Fitting a nanobody to a HIT family protein

A surface built from a short helix and several loops poses an awkward chemical problem. At this site on a HIT family protein from Neisseriales, prolines and other nonpolar residues lay interspersed with glutamines, acidic side chains and backbone groups. A binder covering such a surface has to displace water, compensate the polar groups it buries, and match an uneven shape. Here the binder was a nanobody, mutated one position at a time. The structures were all modeled, so every effect on binding is a prediction and none is a measurement.

The target sequence was: MPIQADCPFCAIAAQAEHPAVMHQNEDWLCLPPLQQEAPGHTLLVSREHYASLQDAPAAIGAGLIGACQWLNRHFALALQSDGFNLLNANGDAAQQSVPHLHLHFLPRRIRDGINAWPKLPGTKNSIEPLPAKEA

The starting nanobody was: QVQLQESGGGLVQAGGSLRLSCAASGTTSRKYYSGWYRQAPGKQREWVAGITSGGKTGYADFVKGRFTISRDNAKNTVFLQMNSLKPEDTAVYYCNRFSIYGDKVEFPWGKGTQVTVSS

The predicted pose of the binder on its target:
Amino acid sequence: MPIQADCPFCAIAAQAEHPAVMHQNEDWLCLPPLQQEAPGHTLLVSREHYASLQDAPAAIGAGLIGACQWLNRHFALALQSDGFNLLNANGDAAQQSVPHLHLHFLPRRIRDGINAWPKLPGTKNSIEPLPAKEA
Amino acid sequence: QVQLQESGGGLVQAGGSLRLSCAASGTTSRKYYSGWYRQAPGKQREWVAGITSGGKTGYADFVKGRFTISRDNAKNTVFLQMNSLKPEDTAVYYCNRFSIYGDKVEFPWGKGTQVTVSS
Repeated sequence: MPIQADCPFCAIAAQAEHPAVMHQNEDWLCLPPLQQEAPGHTLLVSREHYASLQDAPAAIGAGLIGACQWLNRHFALALQSDGFNLLNANGDAAQQSVPHLHLHFLPRRIRDGINAWPKLPGTKNSIEPLPAKEA
Repeated sequence: QVQLQESGGGLVQAGGSLRLSCAASGTTSRKYYSGWYRQAPGKQREWVAGITSGGKTGYADFVKGRFTISRDNAKNTVFLQMNSLKPEDTAVYYCNRFSIYGDKVEFPWGKGTQVTVSS
């Protein structure tokens, strides 16, 4: 079928015992990325194909939280981590490269050299009010 | 960029064995996940077995104990050893890879090889 044939995450998600999967629940798979950015860098991938977070039903949210909690406990033991970042790109402006809902779990340690926050040159972060909708 | 070609399919009697090969050509990453899938007429494609860059393997329940996936990095080839074949194993078998080359995600499929198991 076209979606499974064209999407690498669908291909992995169709495989309940895929060897890369570290953890899974009804709605989510946890697996290492092919290119790790830091120790413990893990992907959380939705089992069903949704193009982005906006397209996903709220019902899969509990599974995402559960998977994050599992990964946090796992890396606290395995890496002595203390906290994590959860990063998710939705749409082209956010540089989403694979149109299948996934998030990056990044376990953190004090002074690990990683800066996960964006920096804007010479400006404060501000958000312009949305324009009023014209009729 | 990456092209995959399956071989080793054919006709075999129930209880027999076949070994499928999936050879890759073109520019490839050494870090990839690879898998075997099968598709019987009128059915959806289903996963059979997978192998990671480090050689960790996984199998669908319906083939556990009968099939073995392996890889030979020097030949850039992934294999599926199929033993104790049953008529329900009859299908077209496909291989794929999931890799990243540069910043580009690559997930090619092979053209498939027919496996037919007679009773």

Numbering runs sequentially along each chain, without an antibody numbering scheme. Each mutant was made from, and compared with, the best design up to that point, which we will call the parent sequence.

We begin in the nanobody's CDR3 with F107→D, for which predicted affinity fell. The phenylalanine had rested against the target's D6, C7 and P8, whereas the mutant could not be placed on the target with confidence. Aspartate probably offered too little nonpolar surface, and it may also have brought a negative charge close to that of D6.

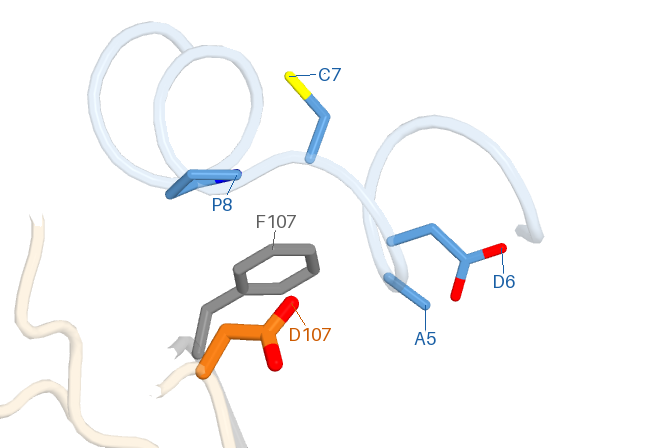
F107→D beside target A5, D6, C7 and P8, with the mutant laid onto the parent's pose; in the close-ups the old side chain is gray, the new one orange and the target's residues blue. These views use one predicted model apiece and draw its polar contacts as dashes; the text follows the consensus of the predictions, so the two can differ.

F98→N, also in CDR3, was expected to give a weaker binder. The original ring had lain against the target's P8, F9, I12 and L34, and with asparagine the model found no reliable binding arrangement. A small polar amide was presumably a poor substitute among these hydrophobic neighbors.

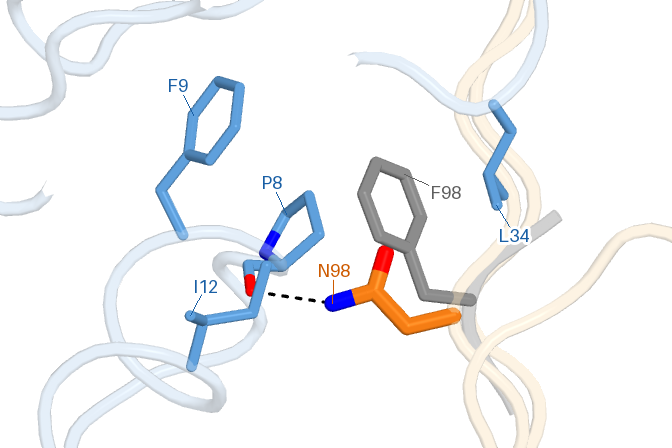
F98→N with target residues P8, F9, I12 and L34.

With F98→Y, predicted affinity stayed about the same. Tyrosine kept the contacts with target P8, F9 and L34, though not with I12. This suggested that the aromatic ring was the useful feature and that the hydroxyl brought no net benefit. The starting design remained the parent sequence.

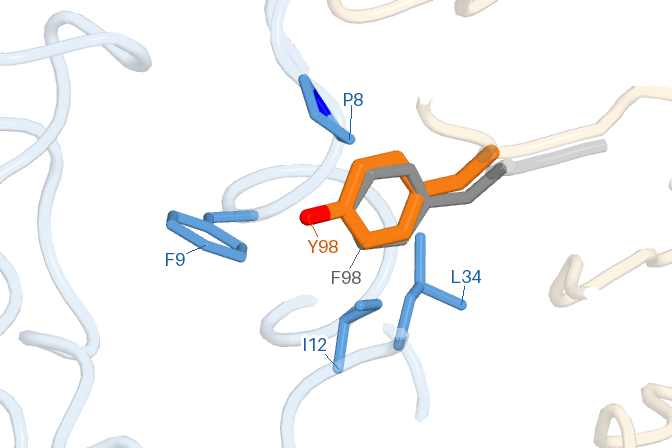
F98→Y alongside the target's P8, F9, I12 and L34.

In CDR1, the K31→H mutant was predicted to bind more tightly. Lysine had only grazed the target's L34, while histidine settled against both L34 and Q35. Elsewhere, the binder's S53 gained a hydrogen bond to the L34 backbone, and its F98 lost touch with target I12. The compact, polar ring may have seated CDR1 better against this loop than a long, flexible lysine could. H31 was carried forward into the parent sequence.

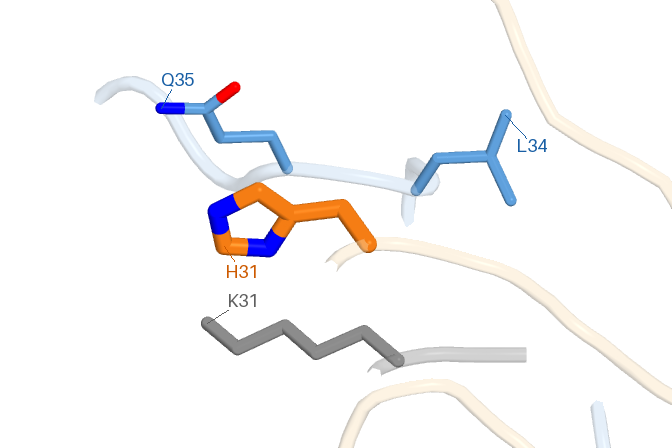
K31→H next to target L34 and Q35.

Changing that position again, H31→T, decreased predicted affinity. Threonine still touched target L34 but did not reach Q35, and the hydrogen bond from the binder's S53 disappeared. Although binder F98 regained target I12, the binder's W47 and V105 lost contact with target P19 and P8, respectively. The short, branched side chain apparently could not support the same fit.

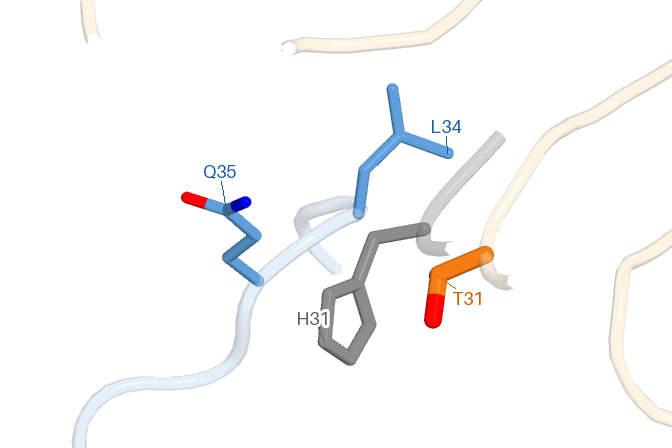
H31→T with the target's L34 and Q35.

The CDR1 mutation Y33→E was expected to make a much weaker binder. Tyrosine had packed against target I12, A20 and L34 and formed a hydrogen bond to the backbone of P32. With glutamate, no trustworthy complex emerged. Burying a carboxylate among nonpolar side chains is costly, which was the likely difficulty here.

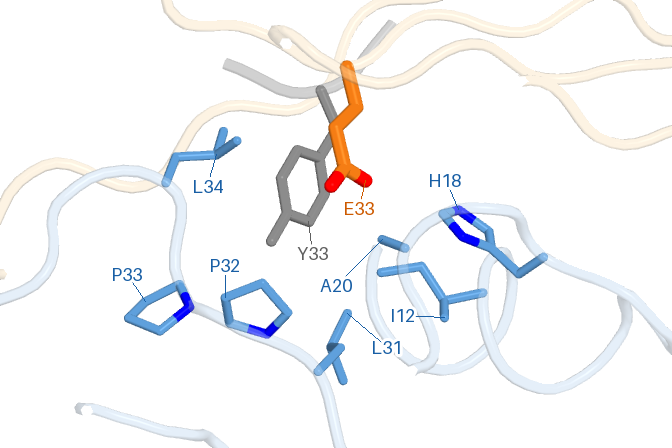
Y33→E amid target residues including I12, A20, P32 and L34.

For I100→P in CDR3, predicted affinity fell sharply. Isoleucine had leaned on the target's L34, and the proline mutant had no dependable docked position. Proline restricts the backbone and lacks an amide hydrogen, so it may have distorted the loop that also carried the binder's F98 and F107, in addition to removing a hydrophobic contact.

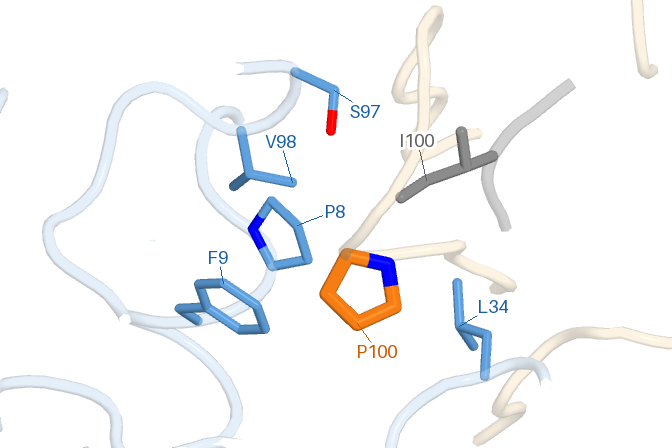
I100→P near target F9, L34 and V98, with the mutant laid onto the parent's pose.

Turning to CDR2, the G58→H mutant was predicted to bind far more weakly. Glycine had made only glancing contact with target E17 and P19, yet replacing it left the binding mode uncertain. There may have been no room for a ring, or the binder may have needed glycine's backbone freedom. A residue with little contact was not necessarily free to change.

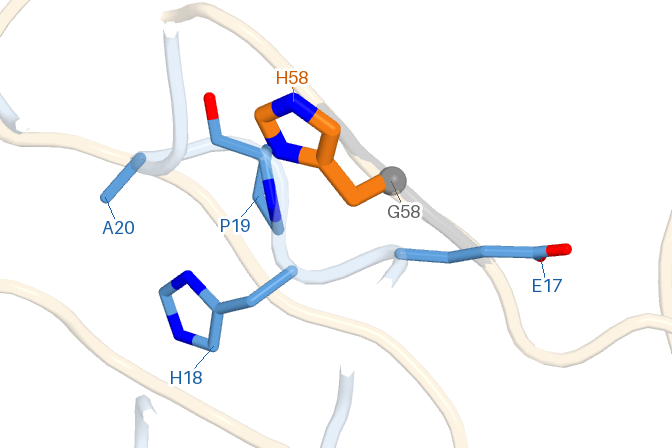
G58→H by target E17, H18, P19 and A20, with the mutant laid onto the parent's pose.

Back in CDR3, F98→M lowered predicted affinity. Phenylalanine had contacted target P8, F9 and L34, but methionine met target L31 instead, and the whole nanobody shifted. The binder's Y33 exchanged its hydrogen bond to the P32 backbone for one to target H18, while binder H31 lost target Q35. Hydrophobicity alone seemed insufficient at position 98, where a flat, rigid ring may have helped to fix the orientation.

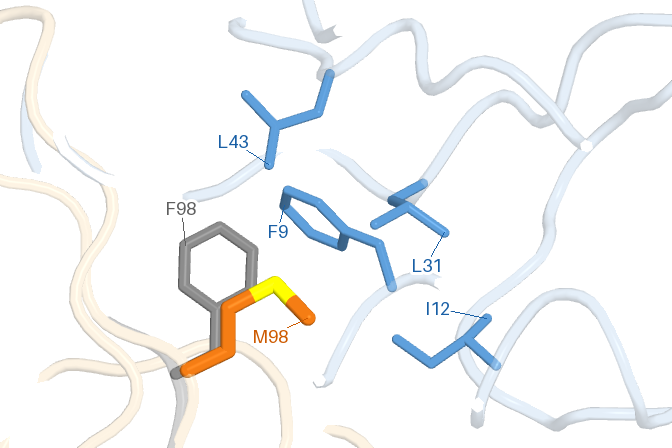
F98→M with target F9, I12, L31 and L43, the old binder laid onto the new pose.

Y32→W in CDR1 gave a mutant expected to be a weaker binder. Both rings merely brushed the target's L34, so the larger one added little directly. Around it, binder Y33 picked up target H18 and L31, but binder H31 lost Q35 and the framework residue W47 lost H18 and P19. The cost probably came from this rearrangement of other contacts.

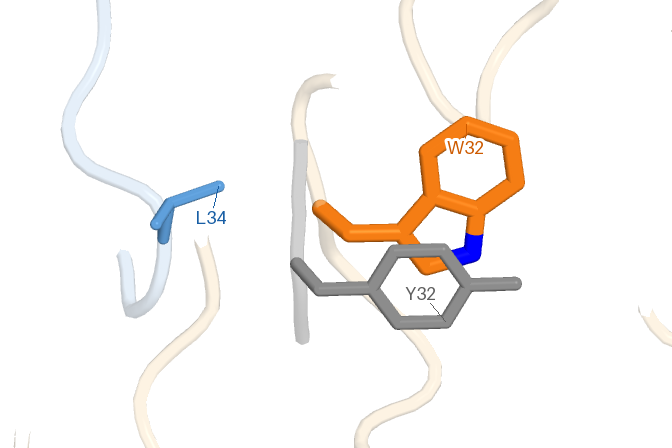
Y32→W beside the target's L34.

Predicted affinity dropped steeply with T52→F in CDR2. Threonine had fitted against target P19 and A20, and the phenylalanine mutant yielded no convincing bound structure. The likeliest reading was crowding: a space suited to a small side chain could not take a benzyl group, however compatible its chemistry.

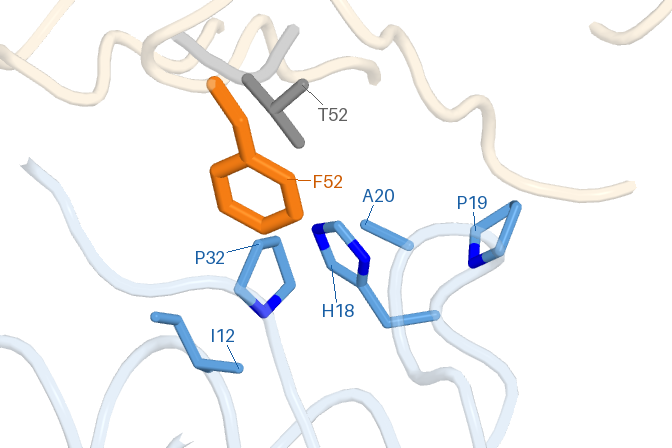
T52→F with target residues including H18, P19 and A20.

With V105→Y in CDR3, predicted affinity rose. Valine had touched the target's P8 and V98, and tyrosine kept both while extending to P99. Aromatic faces often pack well against proline rings, so the longer side chain probably gained by covering surface that valine could not reach. Y105 joined H31 in the parent sequence.

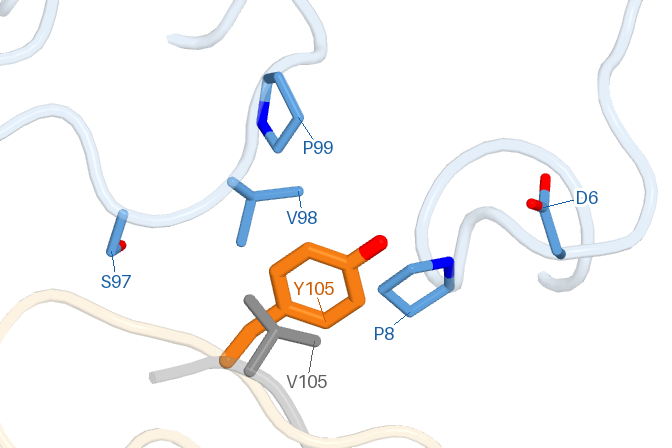
V105→Y near target residues including P8, V98 and P99.

The H31→Y mutant was predicted to bind much more weakly. In this parent sequence histidine contacted target Q35, and tyrosine touched both Q35 and L34, so the local contacts did not explain the result. Farther away, however, binder S53 lost its hydrogen bond to the L34 backbone, and binder W47 lost target E17 and H18. The larger ring may have displaced the nanobody in a way that new contacts, including a hydrogen bond from its K56 to the target's P19 backbone, could not offset.

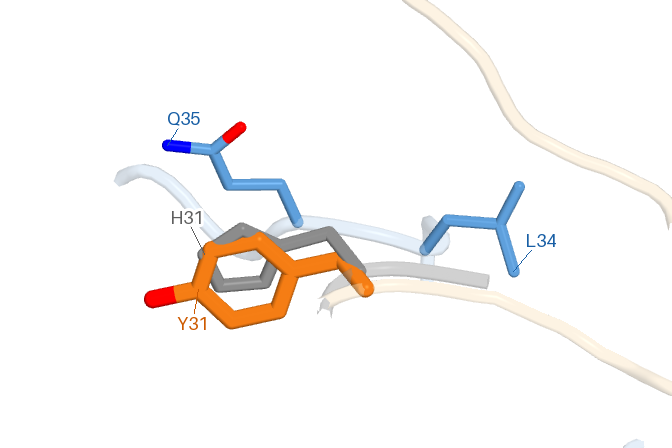
H31→Y against target L34 and Q35.

Y33→M was expected to produce a stronger binder. Methionine retained the packing against target A20 and L34 but gave up tyrosine's contact with I12 and its hydrogen bond to the P32 backbone. Those losses could not themselves account for a gain. Perhaps a flexible, nonpolar chain fitted the space with less strain, without the burial penalty suspected for glutamate. M33 was added to the parent sequence.

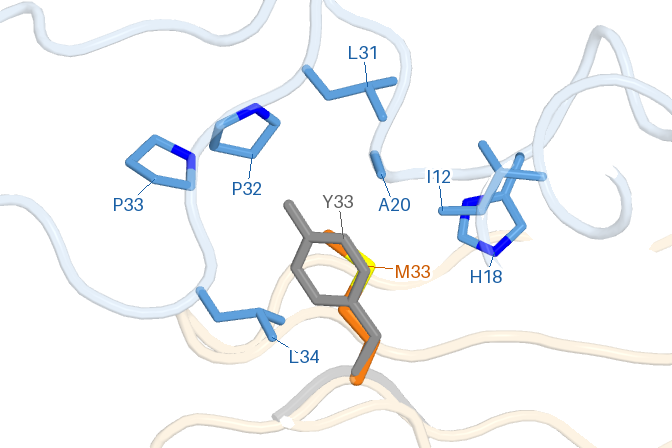
Y33→M among target residues including I12, A20, P32 and L34.

On that background, H31→F brought a large decrease in predicted affinity. Histidine had lain against target Q35, whereas phenylalanine held no consistent contact with the target. The binder's Y32 now engaged target P32 and P33, but its M33 lost A20 and L34. Taken with lysine, threonine and tyrosine, this suggested that position 31 favored histidine's particular combination of size and polarity over aromatic character as such.

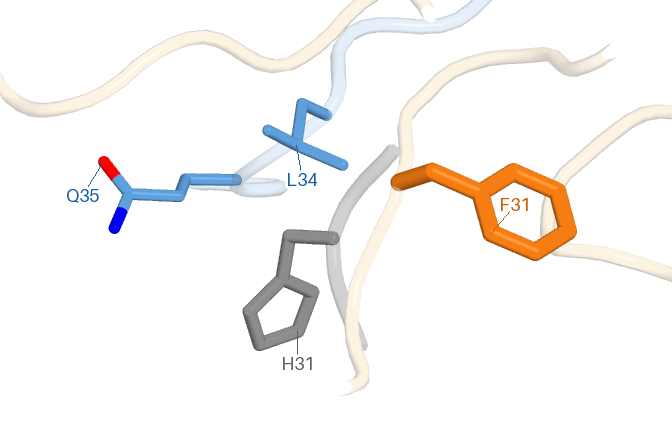
H31→F with target L34 and Q35.

F98→M was then tried in the updated parent sequence, and predicted affinity fell a long way. The phenylalanine had by now been contacting target V98 as well as P8, F9 and L34, and with methionine the complex could no longer be modeled with confidence. The direction matched the earlier result, again pointing to a need for the ring.

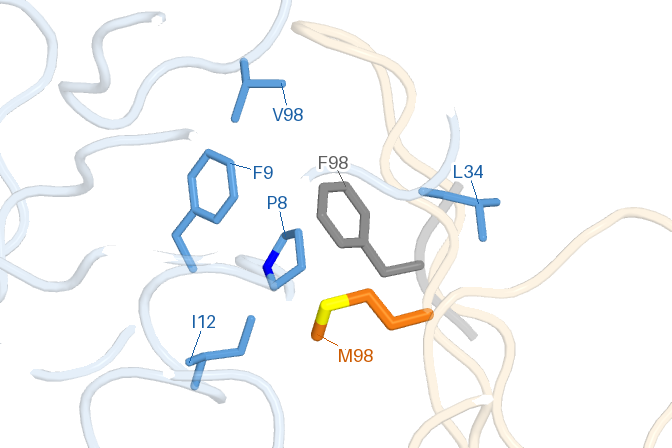
F98→M with the target's P8, F9, I12, L34 and V98.

The best design overall thus carried K31→H, V105→Y and Y33→M. It was predicted to bind much more tightly than the starting nanobody, and its interface was modeled with confidence.

Its sequence was: QVQLQESGGGLVQAGGSLRLSCAASGTTSRHYMSGWYRQAPGKQREWVAGITSGGKTGYADFVKGRFTISRDNAKNTVFLQMNSLKPEDTAVYYCNRFSIYGDKYEFPWGKGTQVTVSS

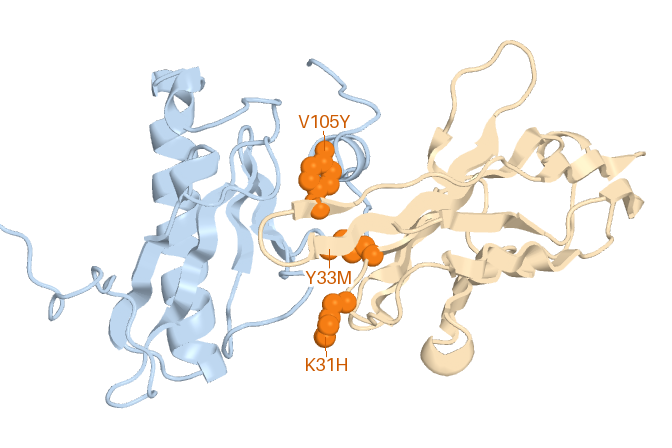
The whole final complex, with the target pale blue, the binder pale orange and the side chains that differ from the start as orange spheres.

What, then, did this target want from a binder? The predictions favored aromatic CDR3 side chains over the surface around target P8: phenylalanine or tyrosine at binder position 98, phenylalanine at 107, and tyrosine at 105 reaching to target P99. Around target L34, they favored isoleucine over proline at binder position 100, an uncharged, flexible methionine at 33, and histidine at 31 against target Q35, accompanied by the hydrogen bond from binder S53 to the L34 backbone. Near target P19, they favored keeping the binder's T52 and G58 small, with its W47 lying along the same loop, although W47 itself was never varied.

The predictions argued against acidic residues at binder positions 33 and 107, asparagine or methionine at 98, and added bulk at 32, 52 or 58, as well as every tested alternative to histidine at 31. Overall, they favored nonpolar coverage closely matched to the available space, with larger rings helping only where they left the rest of the interface undisturbed.